The binder covers a surface of an HNH endonuclease from Nocardia that is built largely from loops, with short stretches of helix and strand. The binder itself is a 66-residue miniprotein with three helices.

Target sequence: MTVHPSPKNLAKDFVRQTLPKVQPRRRKPRNPGESKTRKLVRKRSGGWCEICGAARAESVHHRRNRSQGGPWTASNCVATCGDGTRGCHGWVGRRPAAAHDSGFHLEHGEIPAKTAIVSGLHGHVLLDDFGGMKPAKGGAA

Starting binder: MSWEEALREQYGLDPSEDEAFFEALDAFLALLKRSGSGEFTREERAEYLREFREALREARRRRRRR

The two are predicted to dock like this:
Amino acid sequence: MTVHPSPKNLAKDFVRQTLPKVQPRRRKPRNPGESKTRKLVRKRSGGWCEICGAARAESVHHRRNRSQGGPWTASNCVATCGDGTRGCHGWVGRRPAAAHDSGFHLEHGEIPAKTAIVSGLHGHVLLDDFGGMKPAKGGAA
Amino acid sequence: MSWEEALREQYGLDPSEDEAFFEALDAFLALLKRSGSGEFTREERAEYLREFREALREARRRRRRR
């Protein structure tokens, strides 16, 4: 049984002594959260854009951007039509103030699961990390 | 239906009219934020999609002239 421990332990193995000090990341963990989250978002959205509700989703938008540490979680991700330059996904980048007002763009310190979205598909909802949602305010039954 | 197909078939917009789409989306989501709470009923979704279509039509008119 061949076990490949963490990168810190690669030096103990001395894999032919070719890289004694600097170890490139040969065994990076995959991001299993990405695949799980994509499935949850697809199920939640039914394949429709969660911003406008009027077109098929073609991309996934991070409400808190990945460059700012935004995670692959279902509360932080929404299905969007278009791509980074077109459609609702492009709209977020071109109109960040409006996207913030609607909950699709988050600033540091804002928690996705506690910040409602104004969705053309769902209405005014909070998203959880399990692919569910609930009314942002006490809706009438 | 893709974004481009939706722009052309359901909203009567050329894909080159991205700014009209963005203006209409701004207005639509602002309307939703003011008028409703909670998840959509079927009737609410139908009404709001009609409002979105009207917003797109108005944005198209503004960008063509006047």

Every structure and every effect on binding described here comes from computation, and however believable, none has been measured. Each design edits the baseline, the best binder so far, and is compared with it.

What happens with D18G? Asp18, in the binder's second helix, only grazes the target's Arg86. The edit is predicted to be harmful. Gly18 keeps no steady contact, and the binder's Phe28 and Phe52 lose their packing too. Glycine probably loosens the helix, besides removing a negative charge near an arginine.

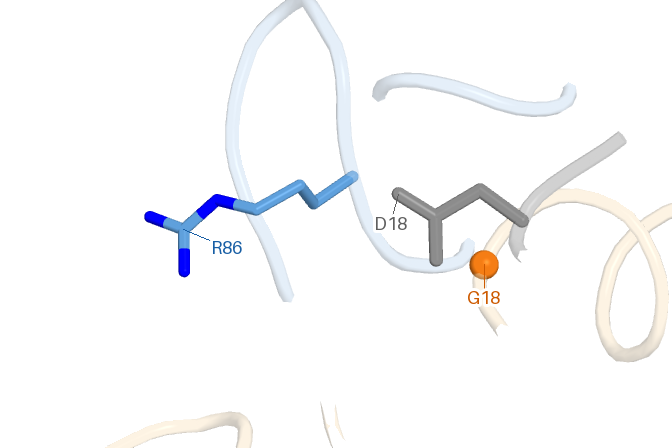
D18G beside the target's Arg86, with the old side chain in gray, the new one in orange and target residues in blue. Only one of the repeated predictions is pictured each time, with dashes for its possible hydrogen bonds; some don't hold up in repeat predictions, and the text doesn't count them.

How do L29H and G36L fare together? Leu29, in the second helix, packs against the target's Trp91, while Gly36, in the following loop, brushes its His124. This design ranks far lower. His29 touches the target's Trp91, Ser102 and Val118 and hydrogen-bonds to the Ile51 backbone; Leu36 meets its Gly123 and His124. The added contacts do not explain the drop. Burying a polar ring or stiffening the loop could each be costly.

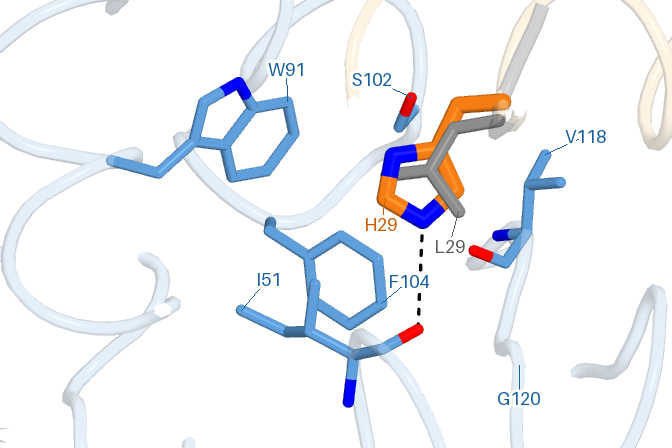
L29H among the target's Ile51, Trp91, Ser102 and Val118.

What about A6I with F52I? Ala6, in the first helix, has no steady target contact, whereas Phe52, in the third, rests on the target's Cys52 and Ala54. The pair is predicted to destabilize the complex greatly. Ile6 just reaches the target's Ala54 and Ala55, and Ile52 has no lasting contact. Lost aromatic packing is a plausible cause, though this design cannot separate the edits.

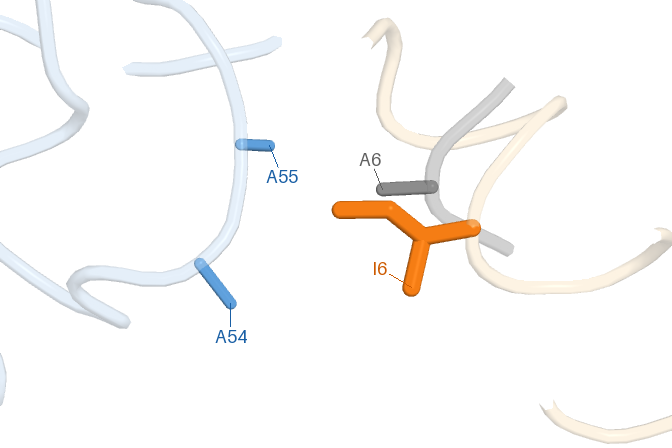
A6I near the target's Ala54 and Ala55.

What follows from W3F plus F40P? Trp3, in the first helix, has no steady hold on the target here. Phe40, in the loop before the third helix, lies along the target's Gly120 to Gly123 and shares a backbone hydrogen bond with His122. The result is a poorer predicted binder. The pose shifts, with Phe3 against the target's Arg86 and Pro40 only skimming its His122 and Gly123. Proline has no backbone NH to donate, which may contribute, but either edit could be responsible.

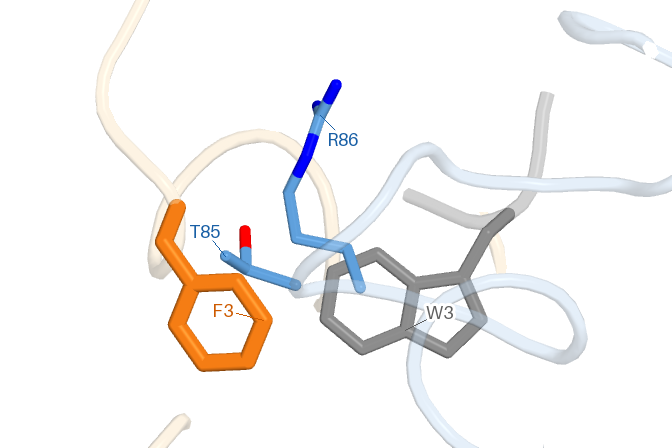
W3F by the target's Thr85 and Arg86, with the old binder overlaid on the new pose.

Does the charge reversal E23K matter? Glu23, in the second helix, makes no regular contact with the target. By the model, the edited design is less likely to bind. Lys23 comes just within reach of the target's Arg95, so repulsion between positive charges is a reasonable explanation.

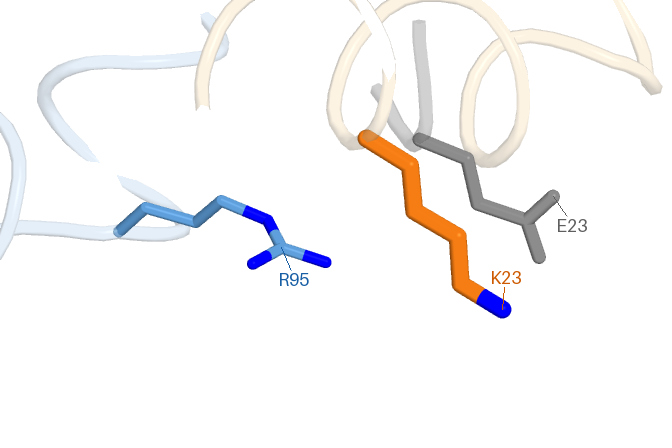
E23K near the target's Arg95, with the old binder overlaid on the new pose.

What does L25Q do? Leu25, midway along the second helix, nestles against the target's Ile51, Cys52, Cys88 and Trp91. The design ranks lower. Gln25 retains only Trp91, and the binder's Phe28 leaves the target's Gly120. A polar amide seems poorly suited to this hydrophobic patch.

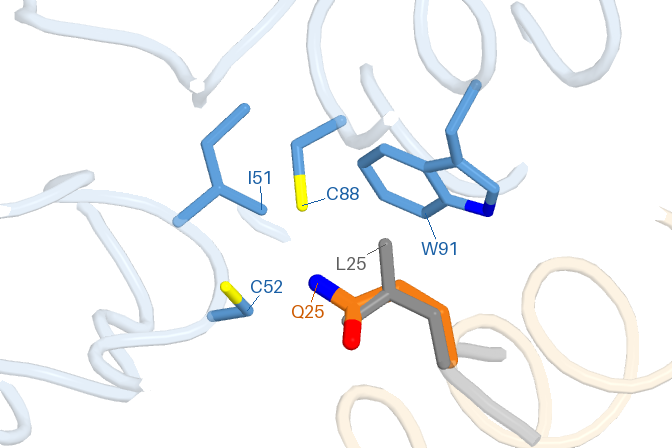
L25Q with the target's Ile51, Cys52, Cys88 and Trp91.

And L25R combined with E39T? The first edit replaces the same leucine, while Glu39, in the binder's loop, leans on the target's Val125. Together they are predicted to be very harmful. Arg25 still reaches the target's Ile51, Cys52 and Trp91 but not Cys88, and Thr39 makes only glancing contacts around its Val125. A charge in the hydrophobic patch would fit the glutamine result, although the threonine may share the blame.

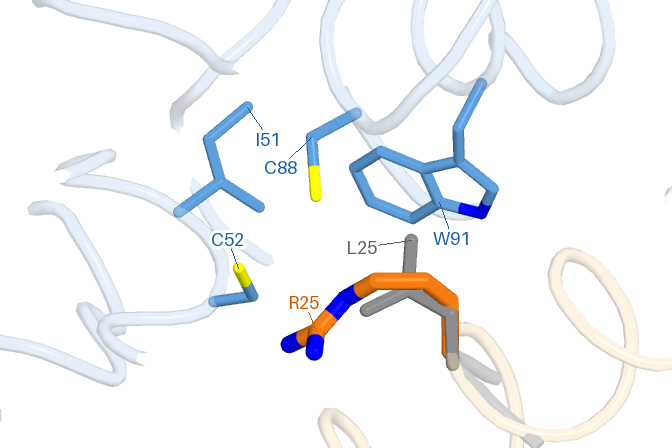
L25R facing the target's Ile51, Cys52, Cys88 and Trp91, with the old binder overlaid on the new pose.

Where does R45T lead? Arg45, in the third helix, hydrogen-bonds to the backbone of the target's Gly53. The edit is predicted to destabilize the complex. Thr45 merely brushes the target's Gly120 and Leu121, and the binder's Phe40 and Phe52 each lose some packing. Threonine is probably too short to replace arginine's bond.

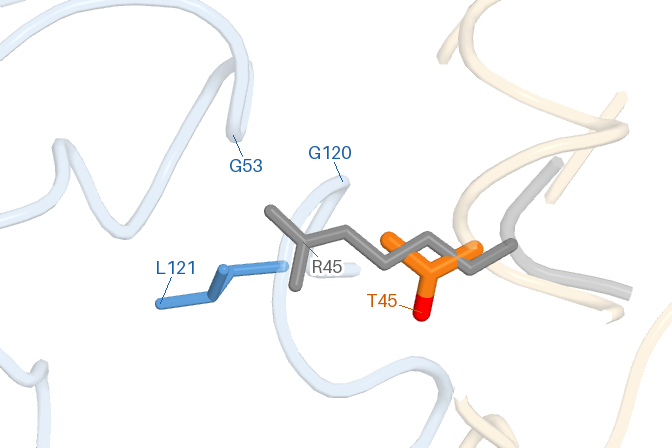
R45T with the target's Gly53, Gly120 and Leu121.

How does the loop respond to G38P? The binder's Gly38 forms a backbone hydrogen bond with the target's His124. This design is a poorer predicted binder. Pro38 only skims the target's His122 to His124, and the backbone bond passes to the binder's Ser37. The rigid ring may prevent a loop shape that glycine allows.

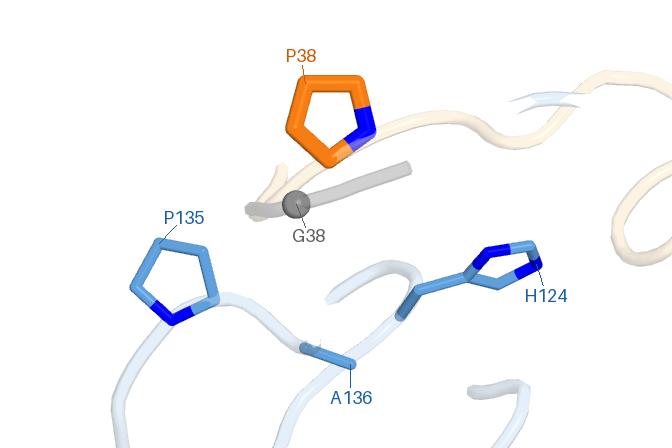
G38P near the target's His124, Pro135 and Ala136.

What comes of E4D? Glu4, in the first helix, has no steady target partner in the baseline. The edit is predicted to be helpful, and this design becomes the baseline. Asp4 forms a salt bridge with the target's Arg86. The binder's Trp3 also settles onto the target's Gly82, and its Lys33 and Gly38 gain backbone bonds to the target's Gly139 and Ala136. Glu4 makes the same bridge in several lower-ranked designs, so the bridge alone is not the whole story; the shorter side chain may hold it in a better geometry.

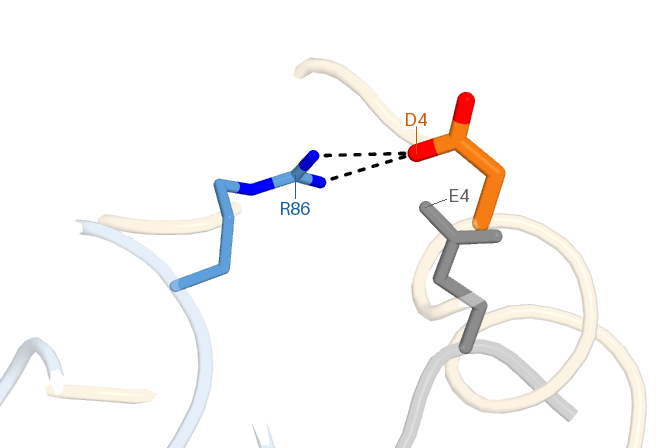
E4D beside the target's Arg86.

With Asp4 carried forward, what does F21V do? Phe21, in the second helix, covers the target's Gly87 and Cys88. The design is much less likely to bind, by the model. Val21 has no steady contact, and the new backbone bonds to the target's Gly139 and Ala136 disappear. Valine is hydrophobic but apparently too small to span the gap, and it favors helices less.

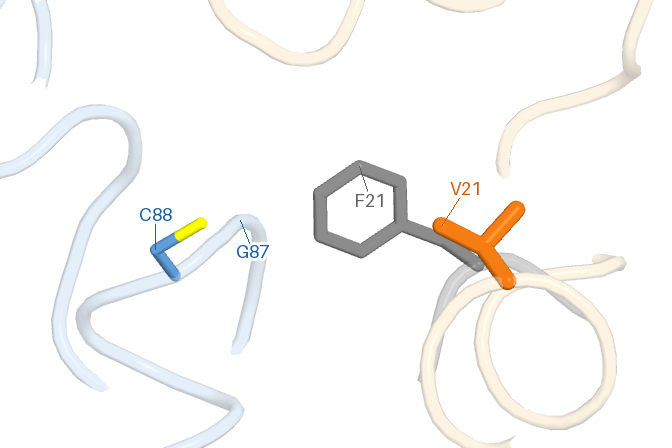
F21V with the target's Gly87 and Cys88.

How does F40P fare by itself? The binder's Phe40 packs along the target's Gly120 to Gly123 and bonds to the His122 backbone. The design ranks lower. Pro40 makes no lasting contact, and the binder's Lys33 and Gly38 lose backbone bonds to the target's Gly139, His124 and Ala136. With these neighbors, the loop seems to rely on Phe40 as an anchor.

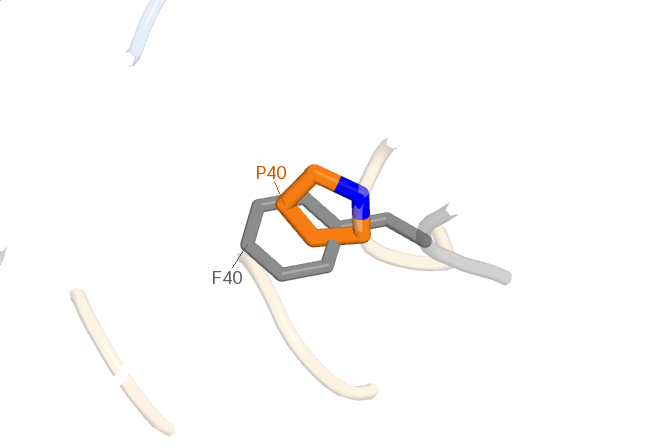
F40P with the old binder overlaid on the new pose and no target residue close enough to draw.

What about G38R? In this baseline, the loop's Gly38 has backbone bonds to both His124 and Ala136 of the target. The edit is predicted to be harmful. Arg38 packs against the target's Pro135 but makes neither bond. Together with the proline result, this suggests that the position benefits from glycine's small size and backbone freedom.

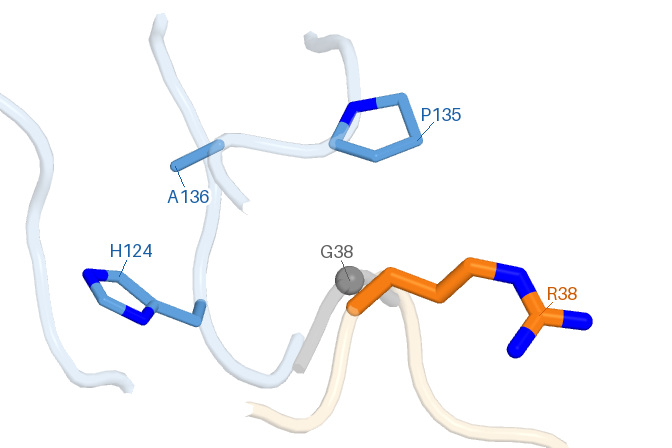
G38R with the target's His124, Pro135 and Ala136.

What is the effect of W3Y? The binder's Trp3 now lies against the target's Cys81, Gly82, Arg86 and Gly87. The edit is predicted to be harmless but no improvement, so the baseline stays. Tyr3 has no steady target contact, which suggests that this packing at the binder's tip adds little.

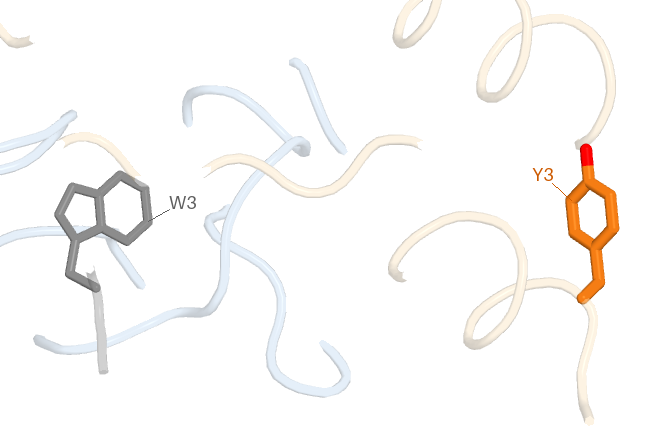
W3Y with the old binder overlaid on the new pose and no target residue near enough to show.

What does F52I do without a second edit? The binder's Phe52 sits on the target's Cys52 and Ala54. The design is a far poorer predicted binder. Ile52 loses both contacts, and even the salt bridge that the binder's Asp18 now makes with the target's Arg86 breaks. The flat ring probably has a reach that branched isoleucine lacks, and its loss could account for the earlier result with A6I.

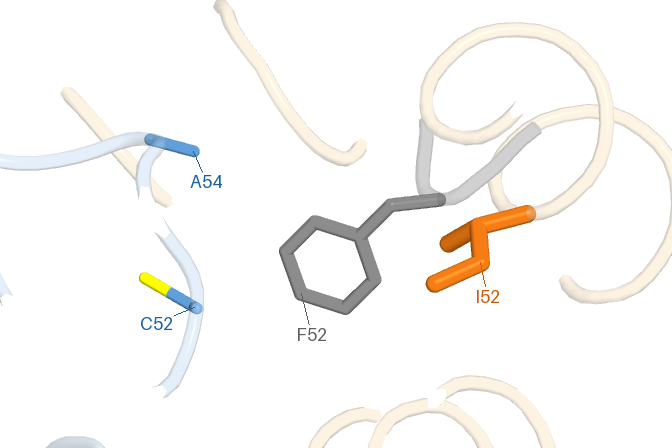
F52I with the target's Cys52 and Ala54.

How is F28Y received? Phe28, in the second helix, packs against the target's Gly120. The design ranks about level with the baseline, which is kept. Tyr28 lightly touches the target's Cys52 and Gly120. There appears to be room for the hydroxyl, but it finds no steady hydrogen-bond partner on the target.

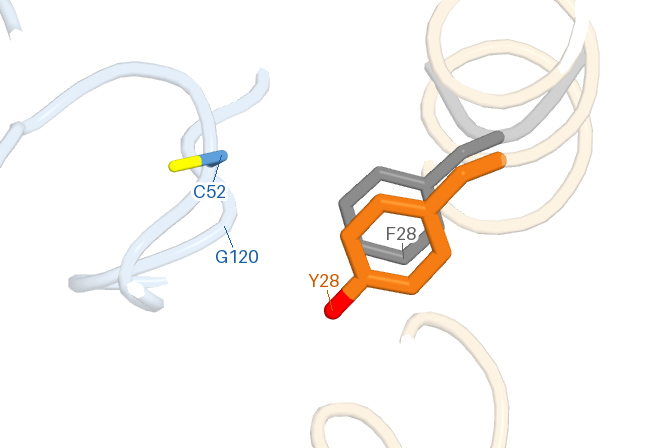
F28Y near the target's Cys52 and Gly120.

What happens with D26W? Asp26, in the second helix, hydrogen-bonds to the target's Trp91 and forms a salt bridge with its Arg95. The edit is predicted to destabilize the complex. Trp26 packs on the target's Ala98 instead, and the binder's Phe21 and Phe22 rearrange their contacts. Nonpolar bulk seems a poor exchange for well-matched polar bonds.

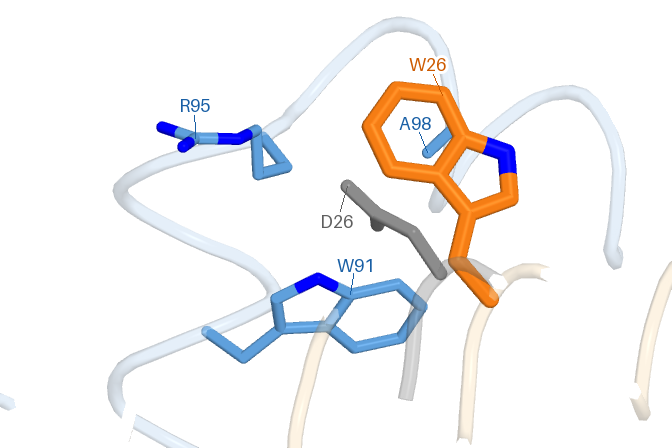
D26W with the target's Trp91, Arg95 and Ala98.

How do E39L and F40P work as a pair? In the binder's loop, Glu39 touches the target's Val125, and Phe40 holds its Gly120 to Gly123, with a backbone bond to His122. This design ranks higher and becomes the baseline. Leu39 packs against the target's Val125, Met133 and Pro135 and takes over the bond to His122. Pro40 rests on that histidine, and the binder's Ser37 bonds to the target's His124 backbone, although its Leu32 and Lys33 lose some contacts. Since F40P alone ranks lower, leucine probably supplies a replacement hydrophobic anchor. E39L is not tested alone, so whether proline helps it or is merely tolerated remains open.

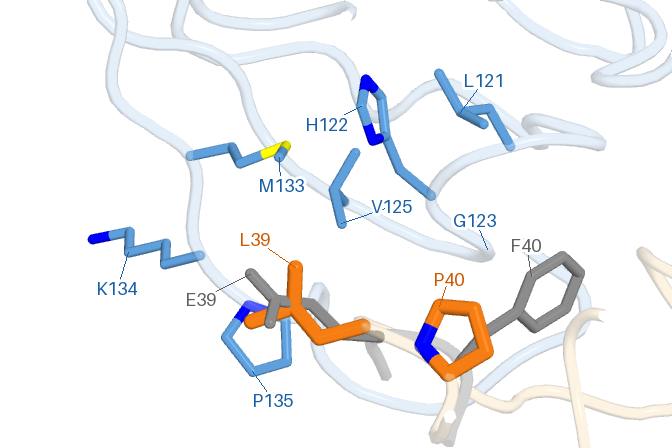
E39L and F40P with the target's His122, Val125, Met133 and Pro135.

The best design overall carries E4D, E39L and F40P. It is a far better predicted binder than the starting design, and its interface is modelled with confidence.

Final binder: MSWDEALREQYGLDPSEDEAFFEALDAFLALLKRSGSGLPTREERAEYLREFREALREARRRRRRR

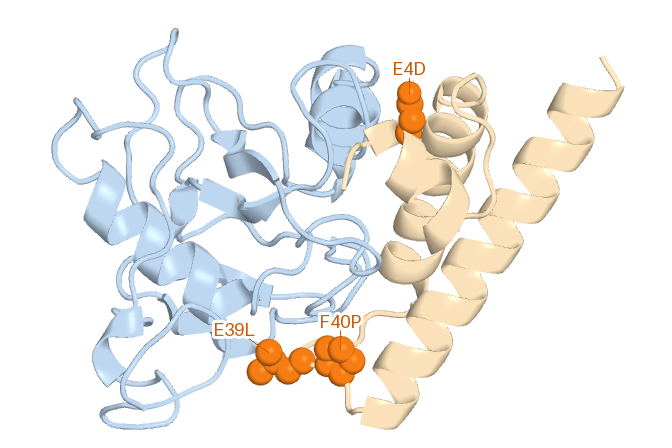
The whole final complex, with the target in pale blue, the binder in pale orange and the side chains that differ from the start as orange spheres.

Against this target, the predictions favor a hydrophobic center: the binder's Phe21, Leu25 and Phe52 over the target's Ile51, Cys52, Ala54, Gly87, Cys88 and Trp91, with Phe22 and Leu29 alongside. Keep the rings at binder positions 21 and 52, and avoid polar side chains at 25. Positions 3 and 28 are more forgiving, and each accepts tyrosine.

Around that center, the predictions favor acidic residues facing the target's arginines: Asp4 and Asp18 toward Arg86, and Glu19 and Asp26 toward Arg94 and Arg95. Avoid lysine at binder position 23, glycine at 18 and tryptophan at 26, and prefer long arginine to short threonine at 45.

In the binder's loop, they favor glycine at 38, backbone hydrogen bonds to the target's His122 and His124, and a hydrophobic anchor. Leu39 against the target's Val125, Met133 and Pro135, paired with Pro40, ranks best; proline at 40 without that leucine is best avoided.